One histidine makes a good first landmark on this target, the ascorbate-specific PTS system EIIA component from Brachyspira. It sits in a loop, beside a groove lined with greasy side chains and edged with charged ones. Here is the target's sequence: MLKELIRNKIDIVDSVDNWEEAIKKGAELLIENKCIEPRYVDNIIKNIKESGPYIVLGDGMAMSHARPEDGVIKNGITLLKIKNGVDFDEKNKIFLLFTLAAENNDNHQELMEEIADLLNESEKIKRIMYDELTDLEIYDIILQ

The histidine is H65. Near it in the loops are R67, a positive charge, and L57. M63 lies on a strand, and a helix supplies M112, E113, I115 and A116. The binder is a nanobody, a single small antibody domain that reaches its target mostly through three loops, CDR1, CDR2 and CDR3. Its starting sequence is this: EVQLVESGGGLVQAGGSLRLSCVASGIDIKSDLMAWYRQPPGNERDWVATIFVYLIHYADSVKGRFTVSRDNAKNTLYLQMNSLEPEDTATYYCWDDDNGIWGQGTLVTVSS

Predicted structure:
């Protein structure tokens, strides 16, 4: 599921102004591909403001998401690499931001498990995070 | 029908240990993104730890003292708290992100 959904869904930027802009930027390809309604992004930002930065996974990574009923049209995932990082709080600077849209809880759990498997491959993640790579090179690493 | 119920809180001396439980009913928490939070008296709710499938991340203030685990057969998330300090005094909440629900909390009081 992950490998097919993330095709042509990888973006690289030098910087973003703040974490809200990171969330918006990370979701652009999902909106363009009609995977989510714009209100999905609003709901993610609202959830973080209300519940804190629960999307932070540690080690410079975060997974932006909301619930299927909050604006998902079809399954989708993006990866936004922010070369200079963005602060989500005083202790959490994020360089890799996944944005996840799942049509239902079963698809959500499957994508979560595949992302966890990817994140557990430390050498792949180090290459994606620290090497000077194009979006296609990042995609090739995820496929390996 | 769908709920998370925390238990295991209580009064403990500094240096002591407690194990909190968060039992889920009406939902299956296998592989869910879940978290422990705590709210000290008169303060905002603070993040403690997140479990993302089998990957676990801790707040710096509890790293090395607290351990999260999940027992899928019992549909239960645990927080083992060791080397407790008075600053750990709070109401502890579990959160299931996949289902968007909070537990009602369990109070932990650490006395000196």
């Amino acid at each position: 599921m992950l490998k097919e959904l993330i095709r042509n869904k990888i973006d690289i930027v030098d910087s973003v102004d703040n974490w809200e802009e990171a969330i918006k930027k990370g979701a652009e390809l999902l909106i363009e591909n009609k995977c989510i309604e714009p209100r999905y992004v609003d709901n993610i930002i609202k959830n973080i403001k209300e519940s804190g930065p629960y999307i932070v996974l540690g080690d410079g990574m975060a997974m932006s998401h909301a619930r299927p009923e909050d604006g998902v049209i079809k399954n989708g995932i993006t990866l936004l690499k922010i070369k200079n990082g963005v602060d989500f709080d005083e202790k959490n600077k994020i360089f890799l931001l996944f944005t996840l849209a799942a049509e239902n809880n079963d698809n959500h759990q499957e994508l979560m498990e595949e992302i966890a498997d990817l994140l557990n491959e430390s050498e792949k993640i180090k290459r994606i995070m620290y090497d000077e790579l194009t979006d296609l090179e990042i995609y090739d690493i995820i496929l390996q | 029908e769908v709920q998370l119920v925390e238990s295991g809180g209580g009064l403990v001396q500094a240096g002591g240990s407690l194990r909190l439980s968060c039992v889920a009913s009406g939902i299956d928490i296998k592989s869910d993104l879940m978290a422990w939070y705590r709210q000290p008296p008169g303060n905002e709710r603070d993040w403690v730890a997140t479990i993302f499938v089998y990957l676990i991340h801790y707040a710096d203030s509890v790293k090395g003292r607290f351990t999260v685990s999940r027992d899928n057969a019992k549909n239960t998330l645990y927080l083992q708290m060791n080397s407790l300090e008075p600053e750990d005094t709070a109401t502890y909440y579990c959160w299931d992100d996949d289902n968007g629900i909070w537990g009602q909390g369990t109070l932990v009081t650490v006395s000196s």

Residues are numbered straight along each chain, not by an antibody scheme. The structures and the outcomes below are all computed, not measured, so whether any of these designs really binds is unknown. Each change is made to the best design so far and kept only if the prediction improves.

Start in CDR2 of the binder, at F52. Its ring lies against the target's L57, M63, M112, I115 and A116. Is F52T tolerated without loss of affinity? No, predicted affinity is lost, and by a wide margin, so the best design so far stays as it was. The model cannot place the mutant with any confidence, so there are no new contacts to read. Threonine is smaller and more polar than phenylalanine, and probably fills this greasy pocket poorly.

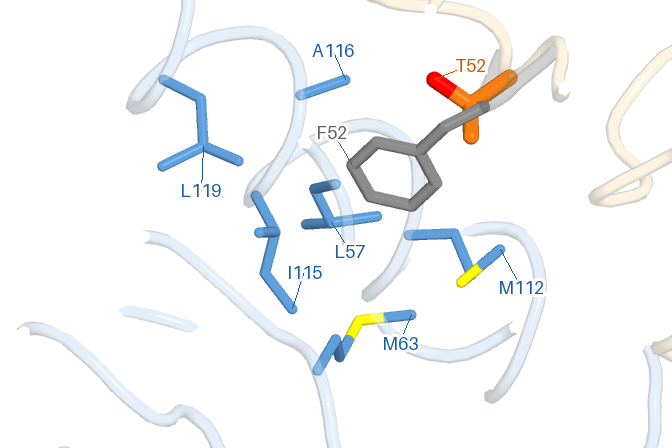
Close-up of F52T laid onto the earlier design's pose, with the old side chain gray, the new one orange and the target's L57, M63, M112, I115, A116 and L119 blue. The close-ups each come from a single predicted structure, whose polar contacts are dashed; the text counts only contacts that most of the models share.

Two positions earlier in CDR2 is the binder's T50, which only grazes the target's Y54. Does T50F weaken or strengthen the binder's predicted grip? It weakens it, greatly, and the change is dropped. Again the mutant has no reliable modelled placement. A likely reason is size: phenylalanine is much bulkier than threonine, and there may be no room for it here.

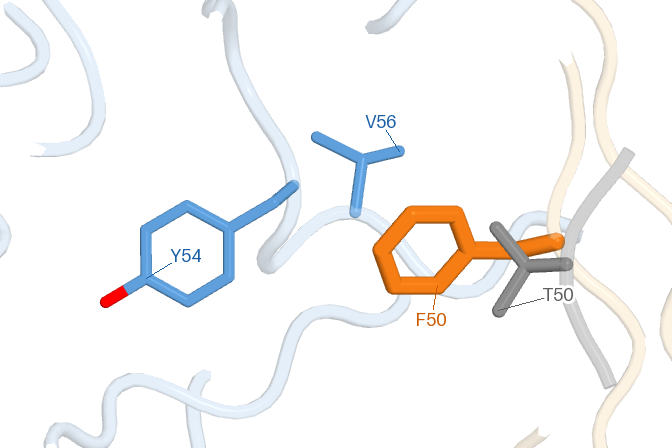
Close-up of T50F near the target's Y54 and V56.

Back to F52, still resting on L57, M63, M112, I115 and A116 of the target. What's the predicted binding outcome of F52E, which puts a negative charge there? A large reduction, and the phenylalanine stays. The model finds no trustworthy position for this mutant either. A charged side chain is costly to bury among nonpolar ones, which plausibly explains the loss.

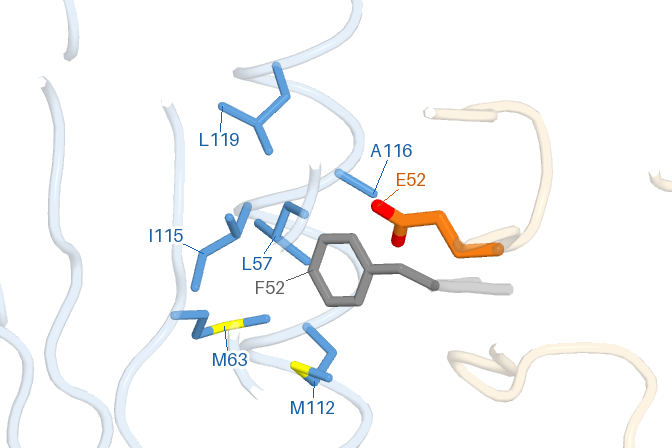
Close-up of F52E with the target's L57, M63, M112, I115, A116 and L119.

Now remove the side chain altogether. Assess whether F52G damages predicted binding, given that the ring it deletes touches those same five target residues. It does; binding suffers badly in the model, and the best design so far is unchanged. No dependable pose comes back. Glycine has no side chain to offer the pocket, so the nonpolar contact is presumably lost.

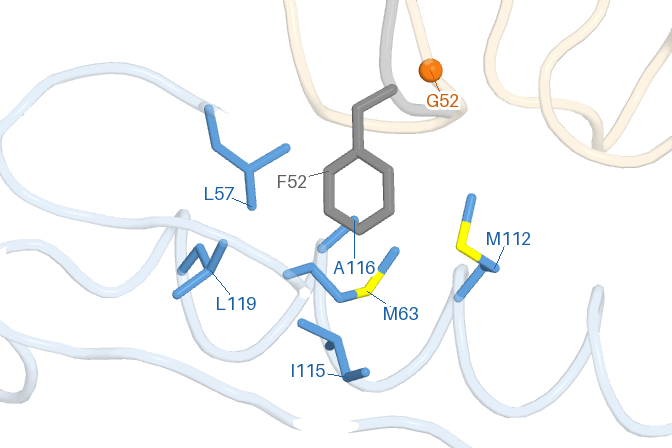
Close-up of F52G laid onto the earlier design's pose, with the target's L57, M63, M112, I115, A116 and L119.

Proline is nonpolar, so perhaps it can stand in for the ring against L57, M63, M112, I115 and A116? Consider how the F52P mutant compares with the best design so far in predicted affinity. It falls far short, and is set aside. Its placement is too uncertain to interpret. Proline is smaller than phenylalanine and also stiffens the backbone, and either could be at fault.

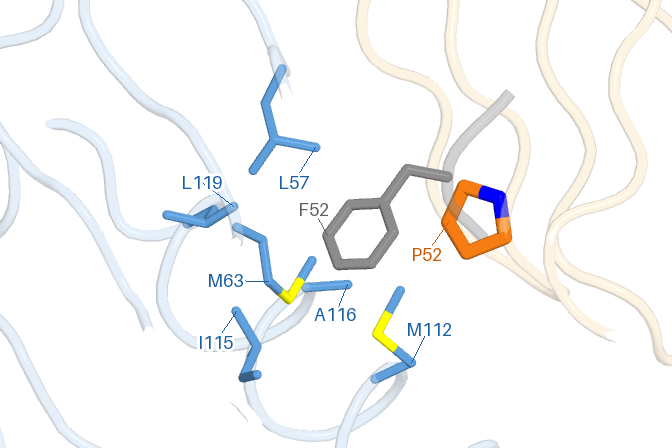
Close-up of F52P with the target's L57, M63, M112, I115, A116 and L119.

Serine is small and polar. How would you characterise the impact of F52S on the bound state, with the same five target contacts at stake? The bound state is strongly destabilised, by prediction, and F52 remains. As before, the modelled mutant has no settled pose. Serine probably offers too little nonpolar surface to replace the ring.

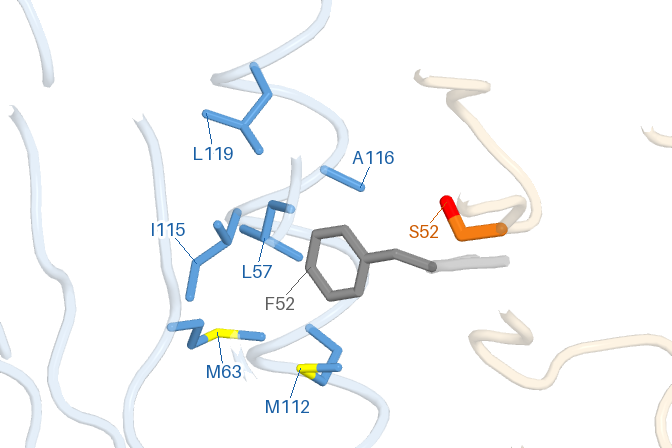
Close-up of F52S with the target's L57, M63, M112, I115, A116 and L119.

Move to CDR3, where the binder's N99 makes only slight contact with the target's R67 and N105. Is N99Y tolerated? Yes, with predicted affinity essentially unchanged, though a tie is not enough to replace the best design so far. The tyrosine touches the same two residues just as lightly. The added ring seems to find little surface to lie against.

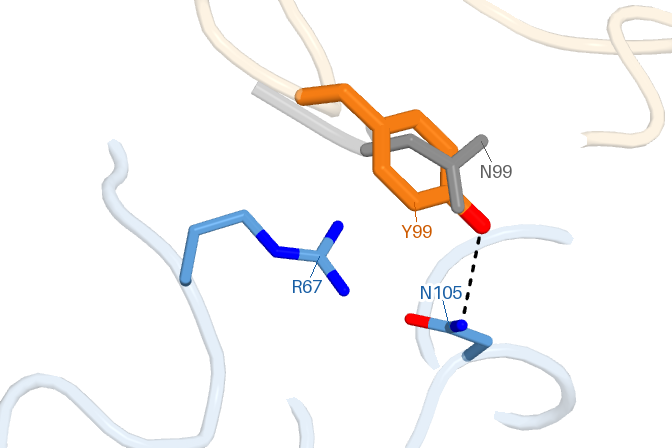
Close-up of N99Y near the target's R67 and N105.

Its neighbour D98 looks busier: its backbone hydrogen-bonds to the target's R67, and its side chain hydrogen-bonds to H108. Would D98N weaken or strengthen the predicted grip? It strengthens it, and N98 is carried forward. Surprisingly, both of those bonds disappear. The asparagine packs against M112 instead, while the binder's H57 gains a hydrogen bond to the backbone of V56 but no longer packs on L57. Shedding a negative charge may make it easier to sit beside nonpolar M112, though the contacts alone don't settle the matter.

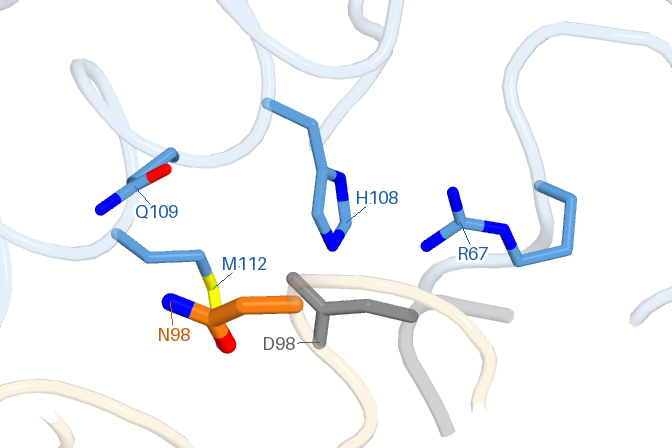
Close-up of D98N with the target's R67, H108, Q109 and M112.

With N98 in place, look at CDR1. The binder's S31 lightly touches the target's M112, E113 and A116. What's the predicted outcome of S31G? A reduction, so the serine stays. The glycine keeps no lasting contact, and there are losses further off: the binder's L55 no longer packs on D59 and M61, and H57 loses its bond to the backbone of V56. Losing even a small side chain may matter here, but the distant losses are not explained by it.

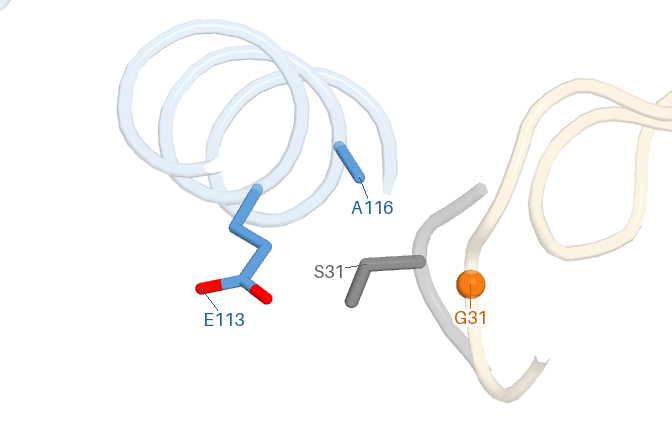
Close-up of S31G with the target's E113 and A116.

That L55, in CDR2, packs on the target's L57, D59 and M61. Assess whether L55G damages predicted binding. It does, and severely; the leucine is kept. The glycine touches nothing steadily, the binder's F52 loses its packing on I115, and H57 loses both its hydrogen bond to N92 and its packing there. Giving up leucine's nonpolar bulk is the likeliest cause.

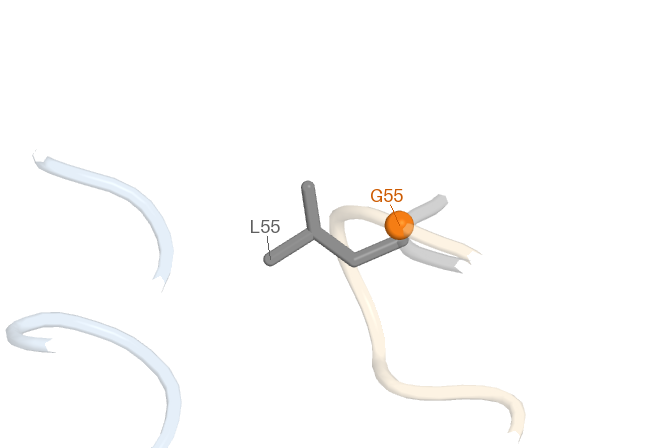
Close-up of L55G, the old binder laid onto the new pose, with no target residue near enough to be drawn.

Next door, the binder's I56 just brushes the target's L57. How does the I56T mutant compare with the best design so far in predicted affinity? It outperforms it, and T56 is carried forward. The backbones of T56 and L57 now share a hydrogen bond. Not everything improves: the binder's L33 no longer packs on M112, D97 loses a hydrogen bond to H108, and D60 ends up near the like-charged E90. Perhaps the smaller, more polar threonine lets the two backbones meet.

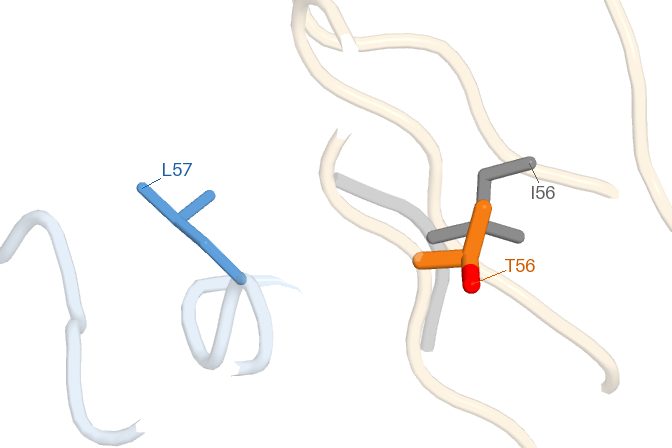
Close-up of I56T with the target's L57.

Return to S31, which in this design packs on the target's E113. If glycine is too little, is tyrosine too much? How would you characterise the impact of S31Y on the bound state? It is essentially unaltered in the prediction, so the best design so far stands. The tyrosine packs on E113 and also on A116. The extra ring seems to be accommodated, but the added contact brings no clear benefit.

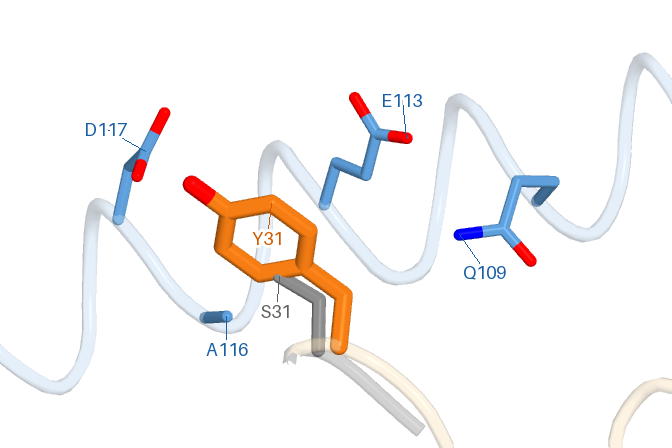
Close-up of S31Y with the target's Q109, E113, A116 and D117.

The binder's N99 now grazes only R67. Is N99W, a still larger aromatic change, tolerated without loss of affinity? Yes, with predicted affinity about the same, and N99 is retained. The tryptophan makes just faint contact with R67 and N105. As with tyrosine, size alone appears to gain nothing at this spot.

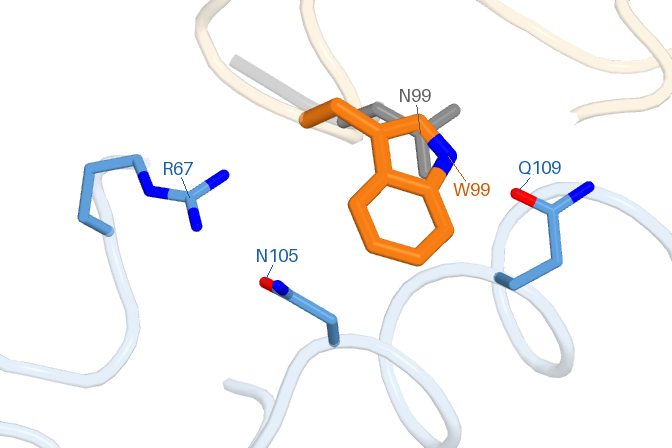
Close-up of N99W with the target's R67, N105 and Q109.

What if F52 gives way to something greasy? The phenylalanine now packs on the target's L57, M63, M112, I115, A116 and L119. Does F52L weaken or strengthen the predicted grip? It weakens it, by a large amount, and the ring stays. The leucine still reaches L57, M112 and A116, but not M63, I115 or L119. Elsewhere, the binder's Y37 and T50 lose hydrogen bonds to the backbones of S51 and Y54, L55 loses D59, and small packing gains on N120 and L119 do not compensate. Being nonpolar seems not to be enough; the larger aromatic ring probably fills the pocket better.

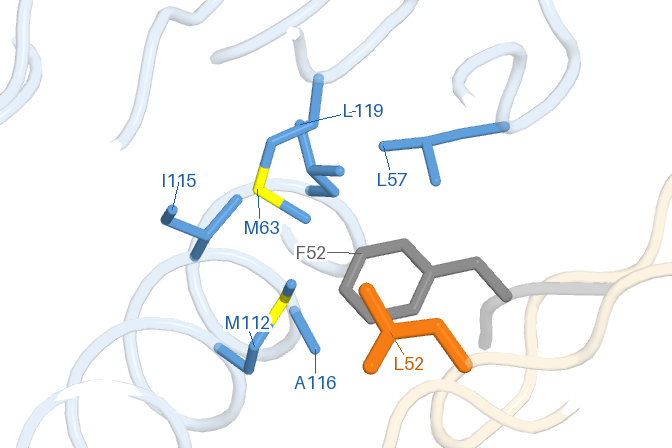
Close-up of F52L with the target's L57, M63, M112, I115, A116 and L119.

At the binder's G100, in CDR3, there is no side chain, only a slight touch on the target's R67. What's the predicted binding outcome of G100D? An improvement, and D100 is carried forward. The aspartate packs on R67, while the binder's W95 now packs on Y54 and D97 hydrogen-bonds to H108. Opposite charges attract, so a negative residue beside an arginine is a sensible match.

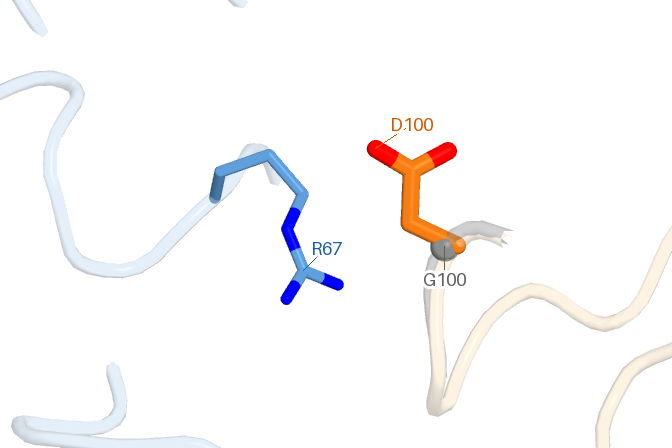
Close-up of G100D with the target's R67.

Binder Y54, in CDR2, packs on the target's L119 and hydrogen-bonds to that residue's backbone. Assess whether Y54Q damages predicted binding. It doesn't; binding is stable, and the best design so far is not replaced. The glutamine keeps the hydrogen bond but not the packing, and D97 loses its bond to H108. The ring's packing on L119 therefore seems to contribute little.

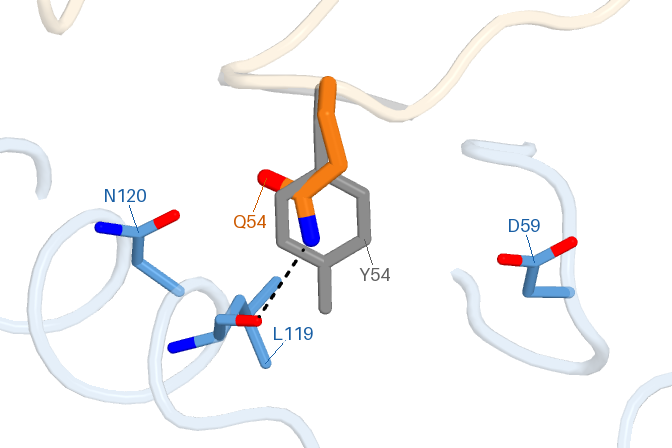
Close-up of Y54Q with the target's D59, L119 and N120.

S31 packs on E113, and D117 is close by: two negative charges. An arginine sounds ideal, so how does the S31R mutant compare with the best design so far in predicted affinity? It falls short, and serine stays. Yet the arginine does what you might hope, with a hydrogen bond to the backbone of E113 and a salt bridge to D117. The binder's D32 loses its hydrogen bond to Q109, which may be part of the cost, but the contacts do not fully explain the result.

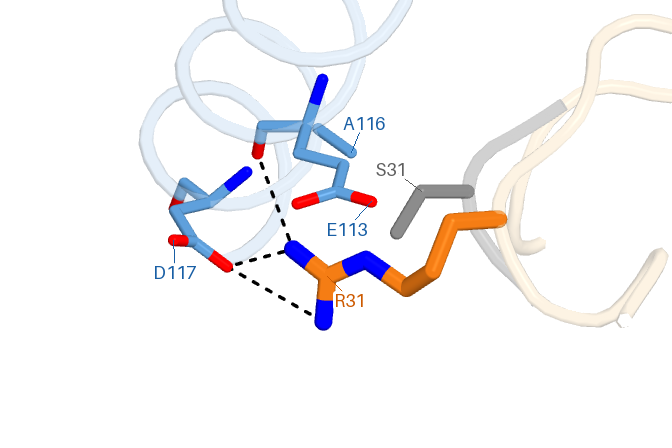
Close-up of S31R with the target's E113, A116 and D117.

Finally, shorten the binder's Y54 further, again with its packing on L119 and its hydrogen bond to that backbone at stake. How would you characterise the impact of Y54N on the bound state? It is unaltered, by prediction, and Y54 remains. The asparagine merely skims N120. Both original contacts are gone at no clear cost, which suggests this position carries little of the predicted affinity.

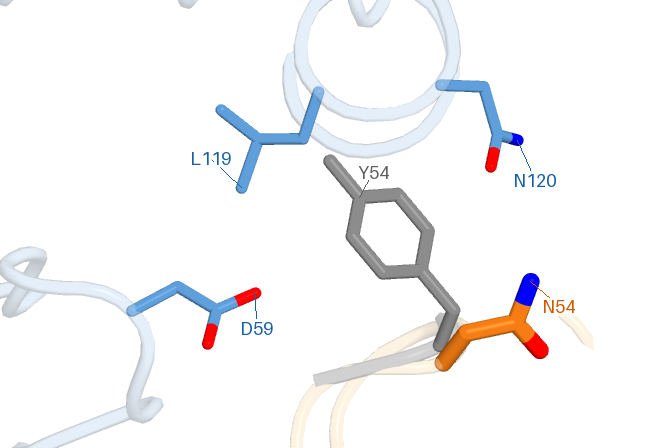
Close-up of Y54N with the target's D59, L119 and N120.

The overall best is therefore the starting nanobody with D98N, I56T and G100D, and it is predicted to be far better than the start. Its sequence is this: EVQLVESGGGLVQAGGSLRLSCVASGIDIKSDLMAWYRQPPGNERDWVATIFVYLTHYADSVKGRFTVSRDNAKNTLYLQMNSLEPEDTATYYCWDDNNDIWGQGTLVTVSS

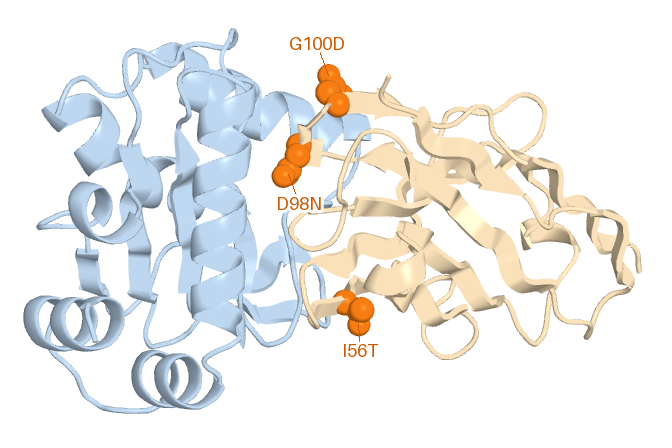
The whole final complex, target pale blue and binder pale orange, with the side chains that differ from the start shown as orange spheres.

So what does this target want from a binder? The predictions favor a large aromatic side chain at position 52, set among L57, M63, M112, I115, A116 and L119. Every replacement tried there, whether small, polar, charged or simply leucine, costs a great deal. They also favor a nonpolar side chain at 55, against L57, D59 and M61, where glycine fails badly. At 50, keep the threonine and avoid a bulky phenylalanine.

Around that core, the preferences are finer. Threonine is favored over isoleucine at 56 and asparagine over aspartate at 98, although the reasons are less certain. A negative side chain at 100 suits R67. At 31, serine and tyrosine come out alike, while glycine and arginine do worse, so don't assume that a new salt bridge pays for itself. Positions 54 and 99 tolerate the changes tried, which leaves them free for other needs but makes them unpromising places to seek affinity.